# Interface substitutions in a minibinder against quinol monooxygenase YgiN

The target is quinol monooxygenase YgiN from Nocardioidaceae, and the binder is a helical protein of 90 residues.

Target sequence: MINVTAAITVKPGQGPALEAAFAAARPDTLQEPGCLRYDLQRVRRSDDRYLVLETWASPAALKEHGSTERFADFGKALSEIVAGAPDVTVYEPVGEQVALG

Starting binder: SRAQEILERLAEDFFRRGDEAKRAGDEALMRRVVEETGREVARAAEGGSQILQILSRAISRLLEQAERGEISPRSLVDQTIQWFLFFLYV

Predicted structure:
């Protein structure tokens, strides 16, 4: 299992735009083979800081996600509203993991 | 896809060259690596890929900020890495 986090800060007033863009992409992303989690979080008491939480069954599933037209459309929408480069981290599991689904 | 394969190859090359420049503490090299990568991405984007076109514009904006002294050469490299990671994985 591969976890990904993307910390995103948006330009002033662009929180609703990020939320709408993510909501539009989420249902079909969850149907991609190997997608186990694709969620958006807003930092508490913030109107402009967000975290995307992704879990993919394999590196191959994550690679396939990056090849979709939906991924490209989401990336285009976000590039216009973010305040700077997102902070993206890709993780490997360490030790036992709790099964959440 | 062909564009995803190109993105992966450009990212691997940039991560290597960017890390070398950072380890050397060589600010001129940091700028040059990003400039060269920006030209390579822009050239690859001529094939019509939206992702590569968007990445090319993001890199160009970073280079302009660095030229104006708004971000350091190290930040220029680090933020370019983050745009590659975003389009690879998010």
């Amino acid at each position: 299992m591969i976890n990904v986090t993307a910390a995103i800060t948006v330009k002033p007033g662009q929180g609703p735009a990020l939320e709408a863009a993510f909501a539009a992409a989420r249902p079909d992303t969850l149907q991609e083979p190997g997608c186990l989690r694709y969620d958006l979080q807003r930092v508490r008491r913030s109107d402009d800081r967000y975290l995307v939480l992704e879990t993919w069954a394999s590196p191959a599933a994550l690679k396939e996600h990056g090849s979709t037209e939906r991924f490209a459309d989401f990336g285009k929408a976000l590039s216009e509203i973010v305040a700077g480069a997102p902070d993206v981290t890709v993780y490997e599991p360490v030790g036992e993991q709790v099964a959440l689904g | 896809s062909r564009a995803q394969e190109i993105l992966e190859r450009l990212a691997e090359d940039f991560f290597r060259r960017g890390d070398e420049a950072k380890r050397a503490g060589d600010e001129a090299l940091m700028r040059r690596v990003v400039e060269e990568t920006g030209r390579e991405v822009a050239r690859a984007a001529e094939g019509g890929s939206q992702i590569l076109q968007i990445l090319s514009r993001a890199i160009s904006r970073l280079l302009e900020q660095a030229e104006r002294g708004e971000i350091s050469p190290r930040s220029l490299v680090d933020q370019t890495i983050q745009w590659f990671l975003f389009f690879l994985y998010v």

The target site comprises a largely helical stretch from Leu62 to Ser79, the following loop, and strand residues including Ala6, Tyr38, Val52 and Val88. All structures and binding effects here are computed and await experimental measurement. Each step modifies the baseline, meaning the best design so far.

## 1. Q50E, L85E and V90T

The Q50E/L85E/V90T variant is predicted to bind far more loosely than the starting baseline. Originally, binder Leu85 lies against target Val88, binder Val90 meets Ala6 and Val88, and Gln50 only grazes Asp73 and Lys76. The variant cannot be placed reliably. Added charge or polarity beside nonpolar residues may be responsible, but the individual effects are unresolved.

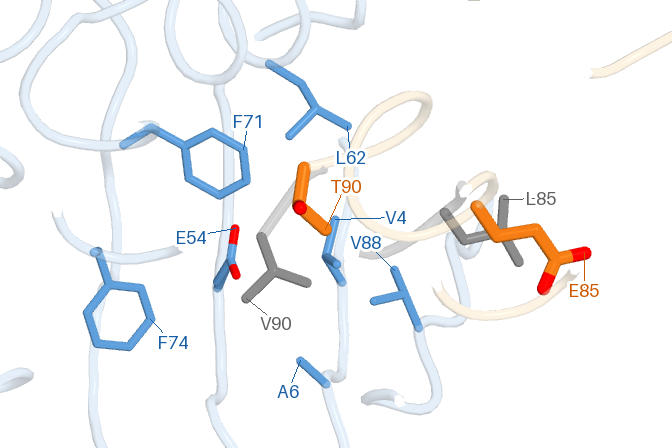
V90T and L85E near target Ala6, Phe71 and Val88, with old side chains gray, new ones orange and target residues blue. Here and below, any dashes link polar atoms that lie close in one sampled model; the text counts only contacts that most of the models share.

## 2. W83L, L85I and F87Y

For the W83L/L85I/F87Y variant, predicted binding deteriorates sharply. In the baseline, these helix 4 residues all touch the target: Trp83 covers Ser79, Val82, Ala85 and Pro86, Leu85 meets Val88, and Phe87 meets Gly75. No dependable arrangement emerges afterward. Losing the broad indole ring is one possible cause, and all three substitutions are discarded.

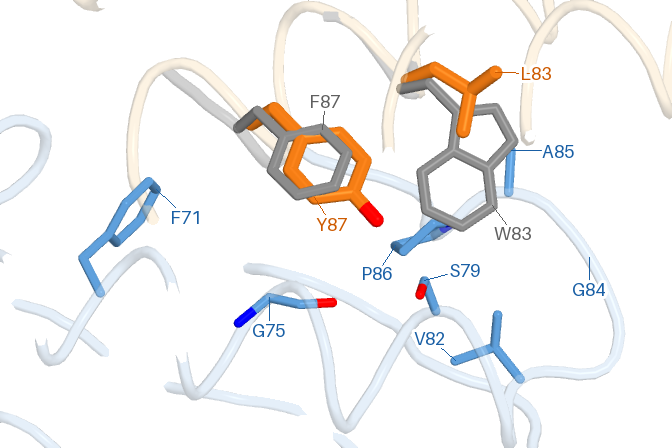
W83L and F87Y, overlaid on the earlier pose, near target Gly75, Ser79, Val82 and Pro86.

## 3. I51N, R57D and V90F

With I51N, R57D and V90F, recognition of the target is predicted to improve, and all three enter the baseline. On binder helix 3, Asn51 exchanges isoleucine's contact with target Ala72 for one with Phe71 and a hydrogen bond to the Gly66 backbone. Position 57 makes no persistent contact before or after. The binder's terminal Phe90 keeps Ala6 and a backbone hydrogen bond to His65, leaves Val88 and the Tyr38 bond, and reaches Val52, Glu54, Phe71 and Phe74. This step alone cannot apportion the gain.

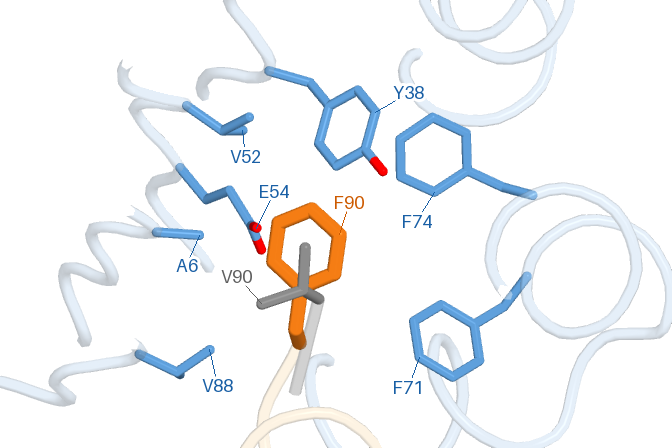
V90F among target Ala6, Val52, Glu54, Phe71 and Phe74.

## 4. Y89F

The computed effect of Y89F is to reduce binding, so tyrosine stays. On helix 4, Tyr89 rests against the target's Val90; phenylalanine keeps that contact and adds Leu62. The hydroxyl appears useful, although the contacts do not show why.

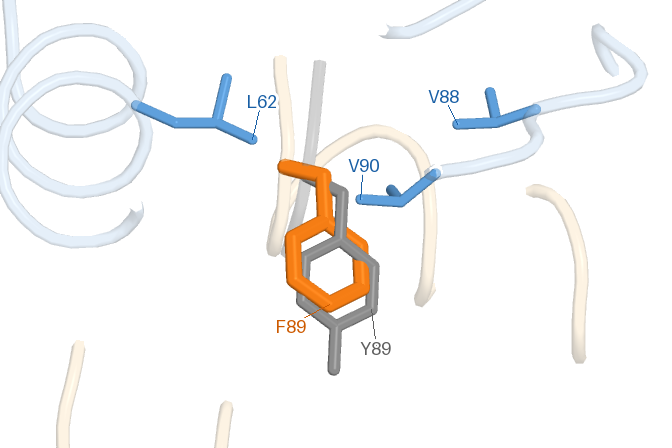
Y89F beside target Leu62, Val88 and Val90.

## 5. F90V

The F90V variant is predicted to bind about as well as the baseline, which retains Phe90. Valine recovers target Val88 and the backbone hydrogen bond to Tyr38 but gives up the ring's wider reach, while binder Asn51 loses its Gly66 bond. The near tie suggests that V90F alone does not account for the gain in step 3.

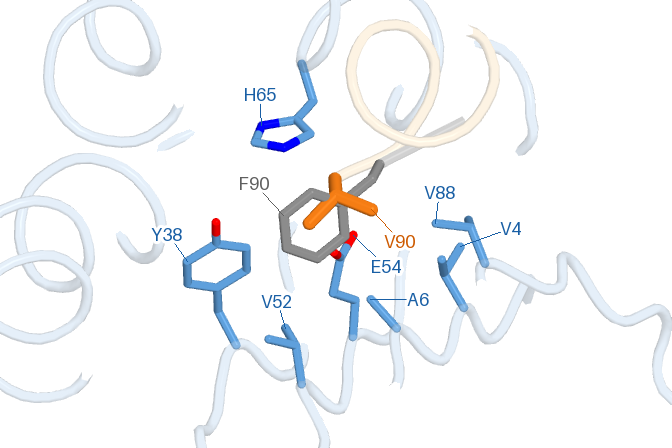
F90V among target Ala6, Tyr38, His65 and Val88.

## 6. F87L

For the F87L variant, modelled binding deteriorates, and Phe87 is kept. This helix 4 ring sits against target Phe71, which leucine scarcely reaches. Neighbouring binder Phe86 also loses Phe71, suggesting that the three aromatic rings support one another.

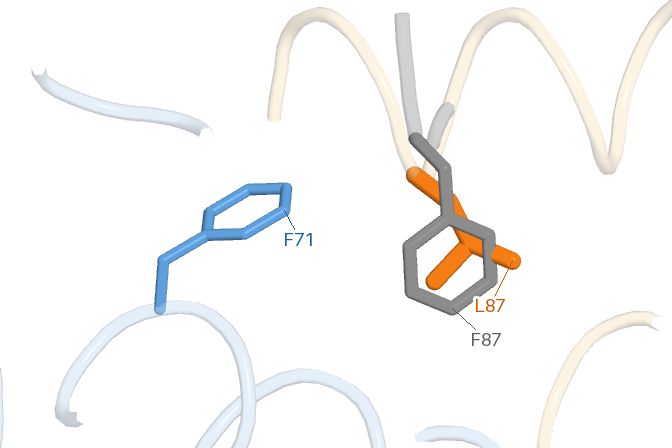
F87L beside target Phe71.

## 7. F86V

Should F86V be made, recognition of the target is expected to weaken. From helix 4, Phe86 spans target Phe71, Gly75, Leu78, Pro86 and Val88, whereas valine retains only Pro86. The smaller side chain probably cannot bridge the target's helix and strand, and Phe86 remains.

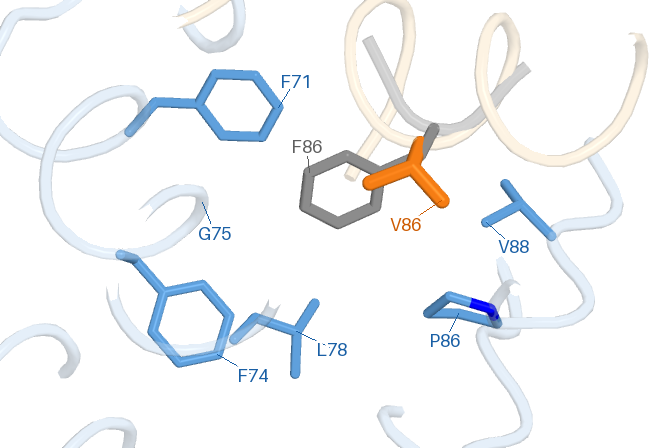
F86V among target Phe71, Gly75, Leu78, Pro86 and Val88.

## 8. Q4M

Relative to the baseline, Q4M greatly improves predicted binding and is carried forward. On helix 1, Gln4 touches target Lys63, while methionine touches both Lys63 and Gly66. Its flexible, nonpolar chain plausibly suits the lysine's hydrocarbon stem and the exposed surface at glycine, without the cost of stripping water from an amide.

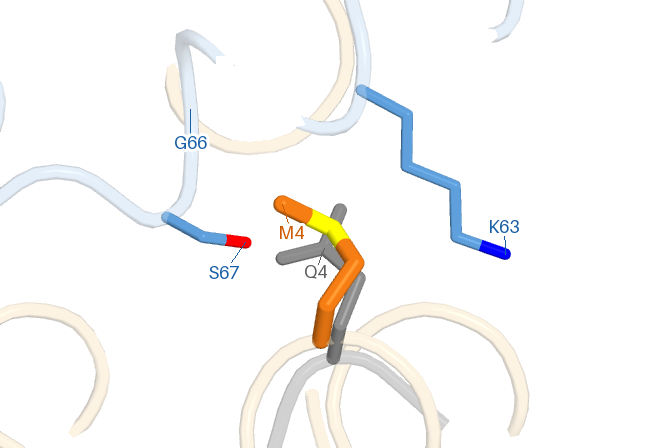
Q4M beside target Lys63, Gly66 and Ser67.

## 9. Q79S

The Q79S variant is predicted to bind much more loosely and is rejected. Gln79, on binder helix 4, lies against target Ala85 and hydrogen-bonds to its backbone. Serine makes only glancing contact; although also polar, it is probably too short to form the bond.

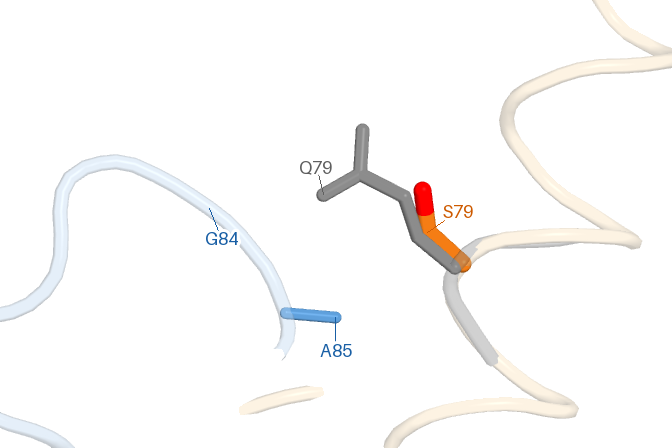
Q79S beside target Gly84 and Ala85.

## 10. M4F

For the M4F variant, computed binding deteriorates markedly, so Met4 stays. Phenylalanine preserves the contact with target Lys63 but loses Gly66. Hydrophobicity alone therefore seems insufficient here, perhaps because a rigid ring cannot follow the surface as methionine does.

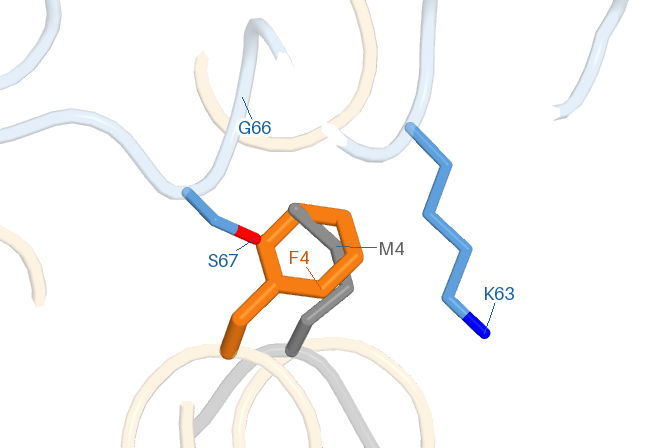
M4F beside target Lys63, Gly66 and Ser67.

## 11. E8Q, N51S and R61Y

Should E8Q, N51S and R61Y be combined, predicted recognition falls steeply, and none is retained. In the baseline, binder Glu8 forms a salt bridge with target Lys63, Asn51 bonds to the Gly66 backbone, and Arg61 brushes Ser79. The variant has no trustworthy bound model. Neutralizing Glu8 or shortening Asn51 could remove a polar anchor, but neither change is isolated.

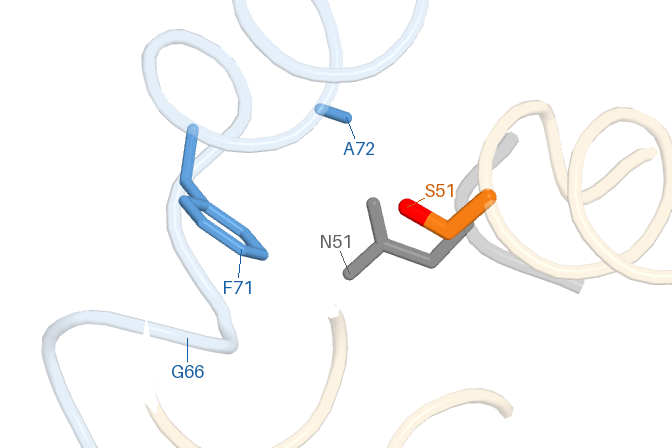
N51S near target Gly66, Phe71 and Ala72.

## 12. N51I

The effect of the reversion N51I is to reduce predicted binding, so Asn51 remains. Isoleucine keeps target Ala72 but loses Phe71, and its side chain cannot hydrogen-bond to the Gly66 backbone. This single substitution supports a contribution from the asparagine amide in step 3.

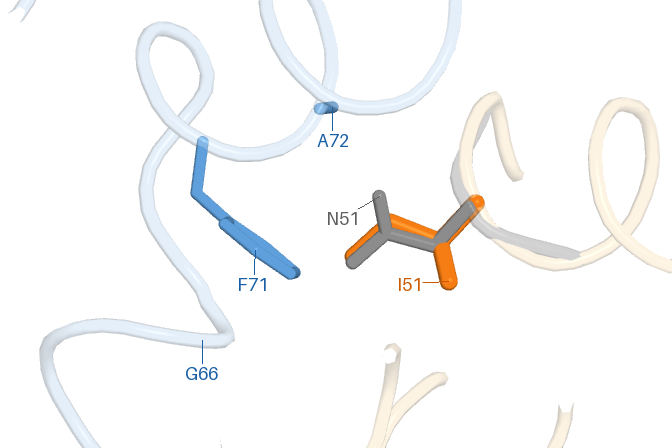
N51I near target Gly66, Phe71 and Ala72.

## 13. Q50R

The Q50R variant is predicted to bind far more tightly and becomes the baseline. On helix 3, Gln50 rests against target Ala72. Arginine preserves that contact and adds salt bridges to Glu69 and Asp73. These acids lie about one helical turn apart, and a long, positively charged side chain reaching both probably explains the gain.

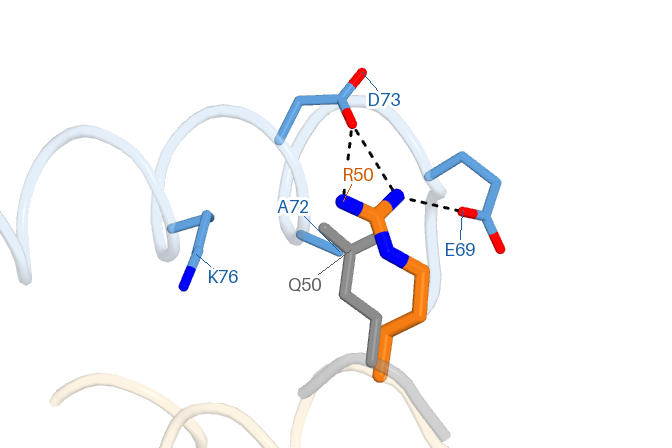
Q50R beside target Glu69, Ala72, Asp73 and Lys76.

## 14. W83Y

For the W83Y variant, binding is expected to deteriorate, and Trp83 is kept. Tyrosine maintains contact with target Ala85 and Pro86 but loses Ser79 and Val82. A single ring apparently covers too little of this junction between helix and loop.

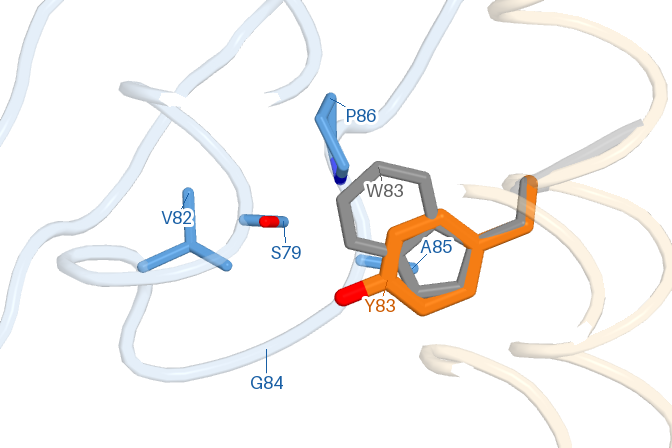
W83Y among target Ser79, Val82, Ala85 and Pro86.

## 15. F90Y

With F90Y, modelled recognition deteriorates severely, so Phe90 stays. In this baseline, the ring contacts target Ala6, Tyr38, Val52, Phe71 and Phe74. Tyrosine keeps only Phe71 of these, hydrogen-bonds to Glu54 and meets Leu62, His65 and Val88. Meanwhile, the backbone bond to His65, the contacts of binder Met4 and the Glu8 salt bridge disappear. Accommodating the hydroxyl may shift the binder, costing more than the new bond provides.

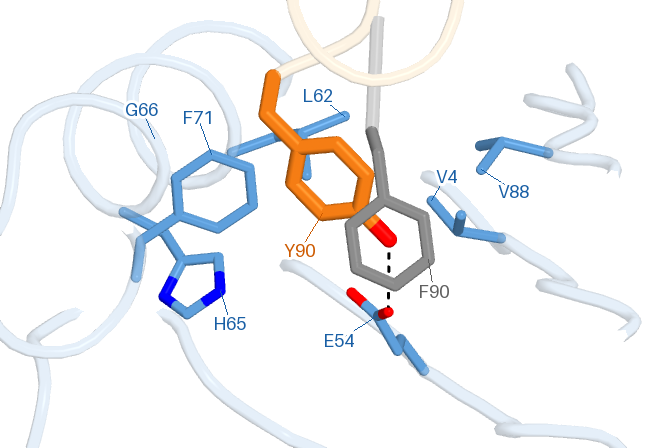
F90Y, with the old binder overlaid on the new pose, near target Glu54, Leu62, His65 and Phe71.

## 16. R61T

R61T does essentially nothing to predicted binding, and the baseline stands. Arg61, on helix 3, only skims target Ser79, and threonine makes no lasting contact, consistent with a peripheral position.

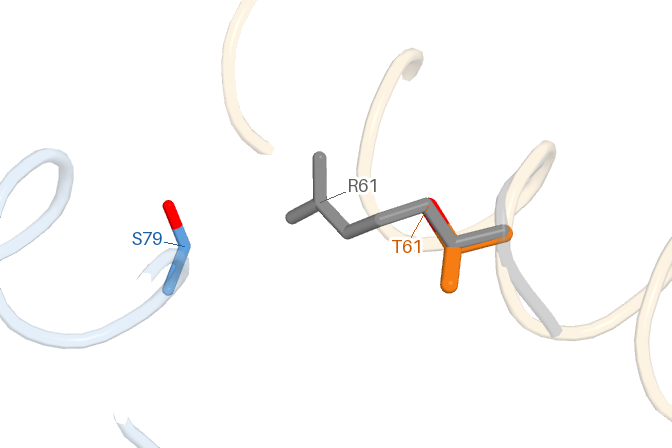
R61T near target Ser79.

## Final design and interface preferences

The best design comes from step 13. It carries Q4M, Q50R, I51N, R57D and V90F, has a confidently modelled interface, and is predicted to bind far better than the start.

Final binder: SRAMEILERLAEDFFRRGDEAKRAGDEALMRRVVEETGREVARAAEGGSRNLQILSDAISRLLEQAERGEISPRSLVDQTIQWFLFFLYF

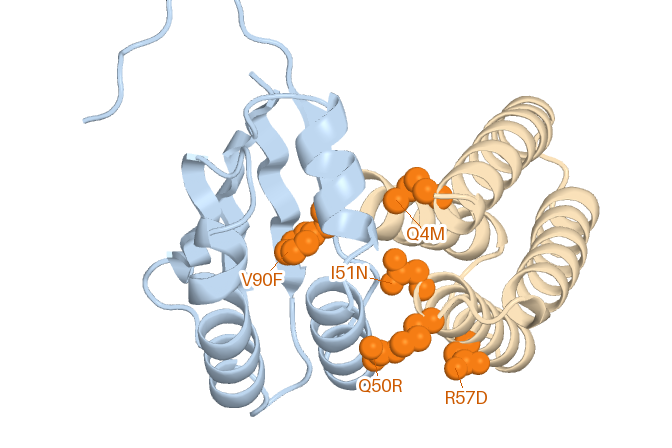
The final complex, with the target pale blue, the binder pale orange and side chains that differ from the start as orange spheres.

The predictions favor an aromatic face on binder helix 4: Trp83 over the target loop, Phe86 between helix and strand, Phe87 against Phe71, and Tyr89 beside the target's Leu62 and Val90. Binder position 90 accepts either phenylalanine or valine, both nonpolar.

Around this core, they favor flexible methionine at position 4, arginine at 50 facing target Glu69 and Asp73, and amides at 51 and 79 that reach the target backbone. Binder Glu8 and Leu85 also seem worth preserving, although they are altered only in combinations.

The predictions disfavor smaller side chains at 79, 83, 86 and 87, phenylalanine at 4 or 89, isoleucine at 51, and tyrosine at 90, whose new hydrogen bond comes with losses elsewhere in the interface.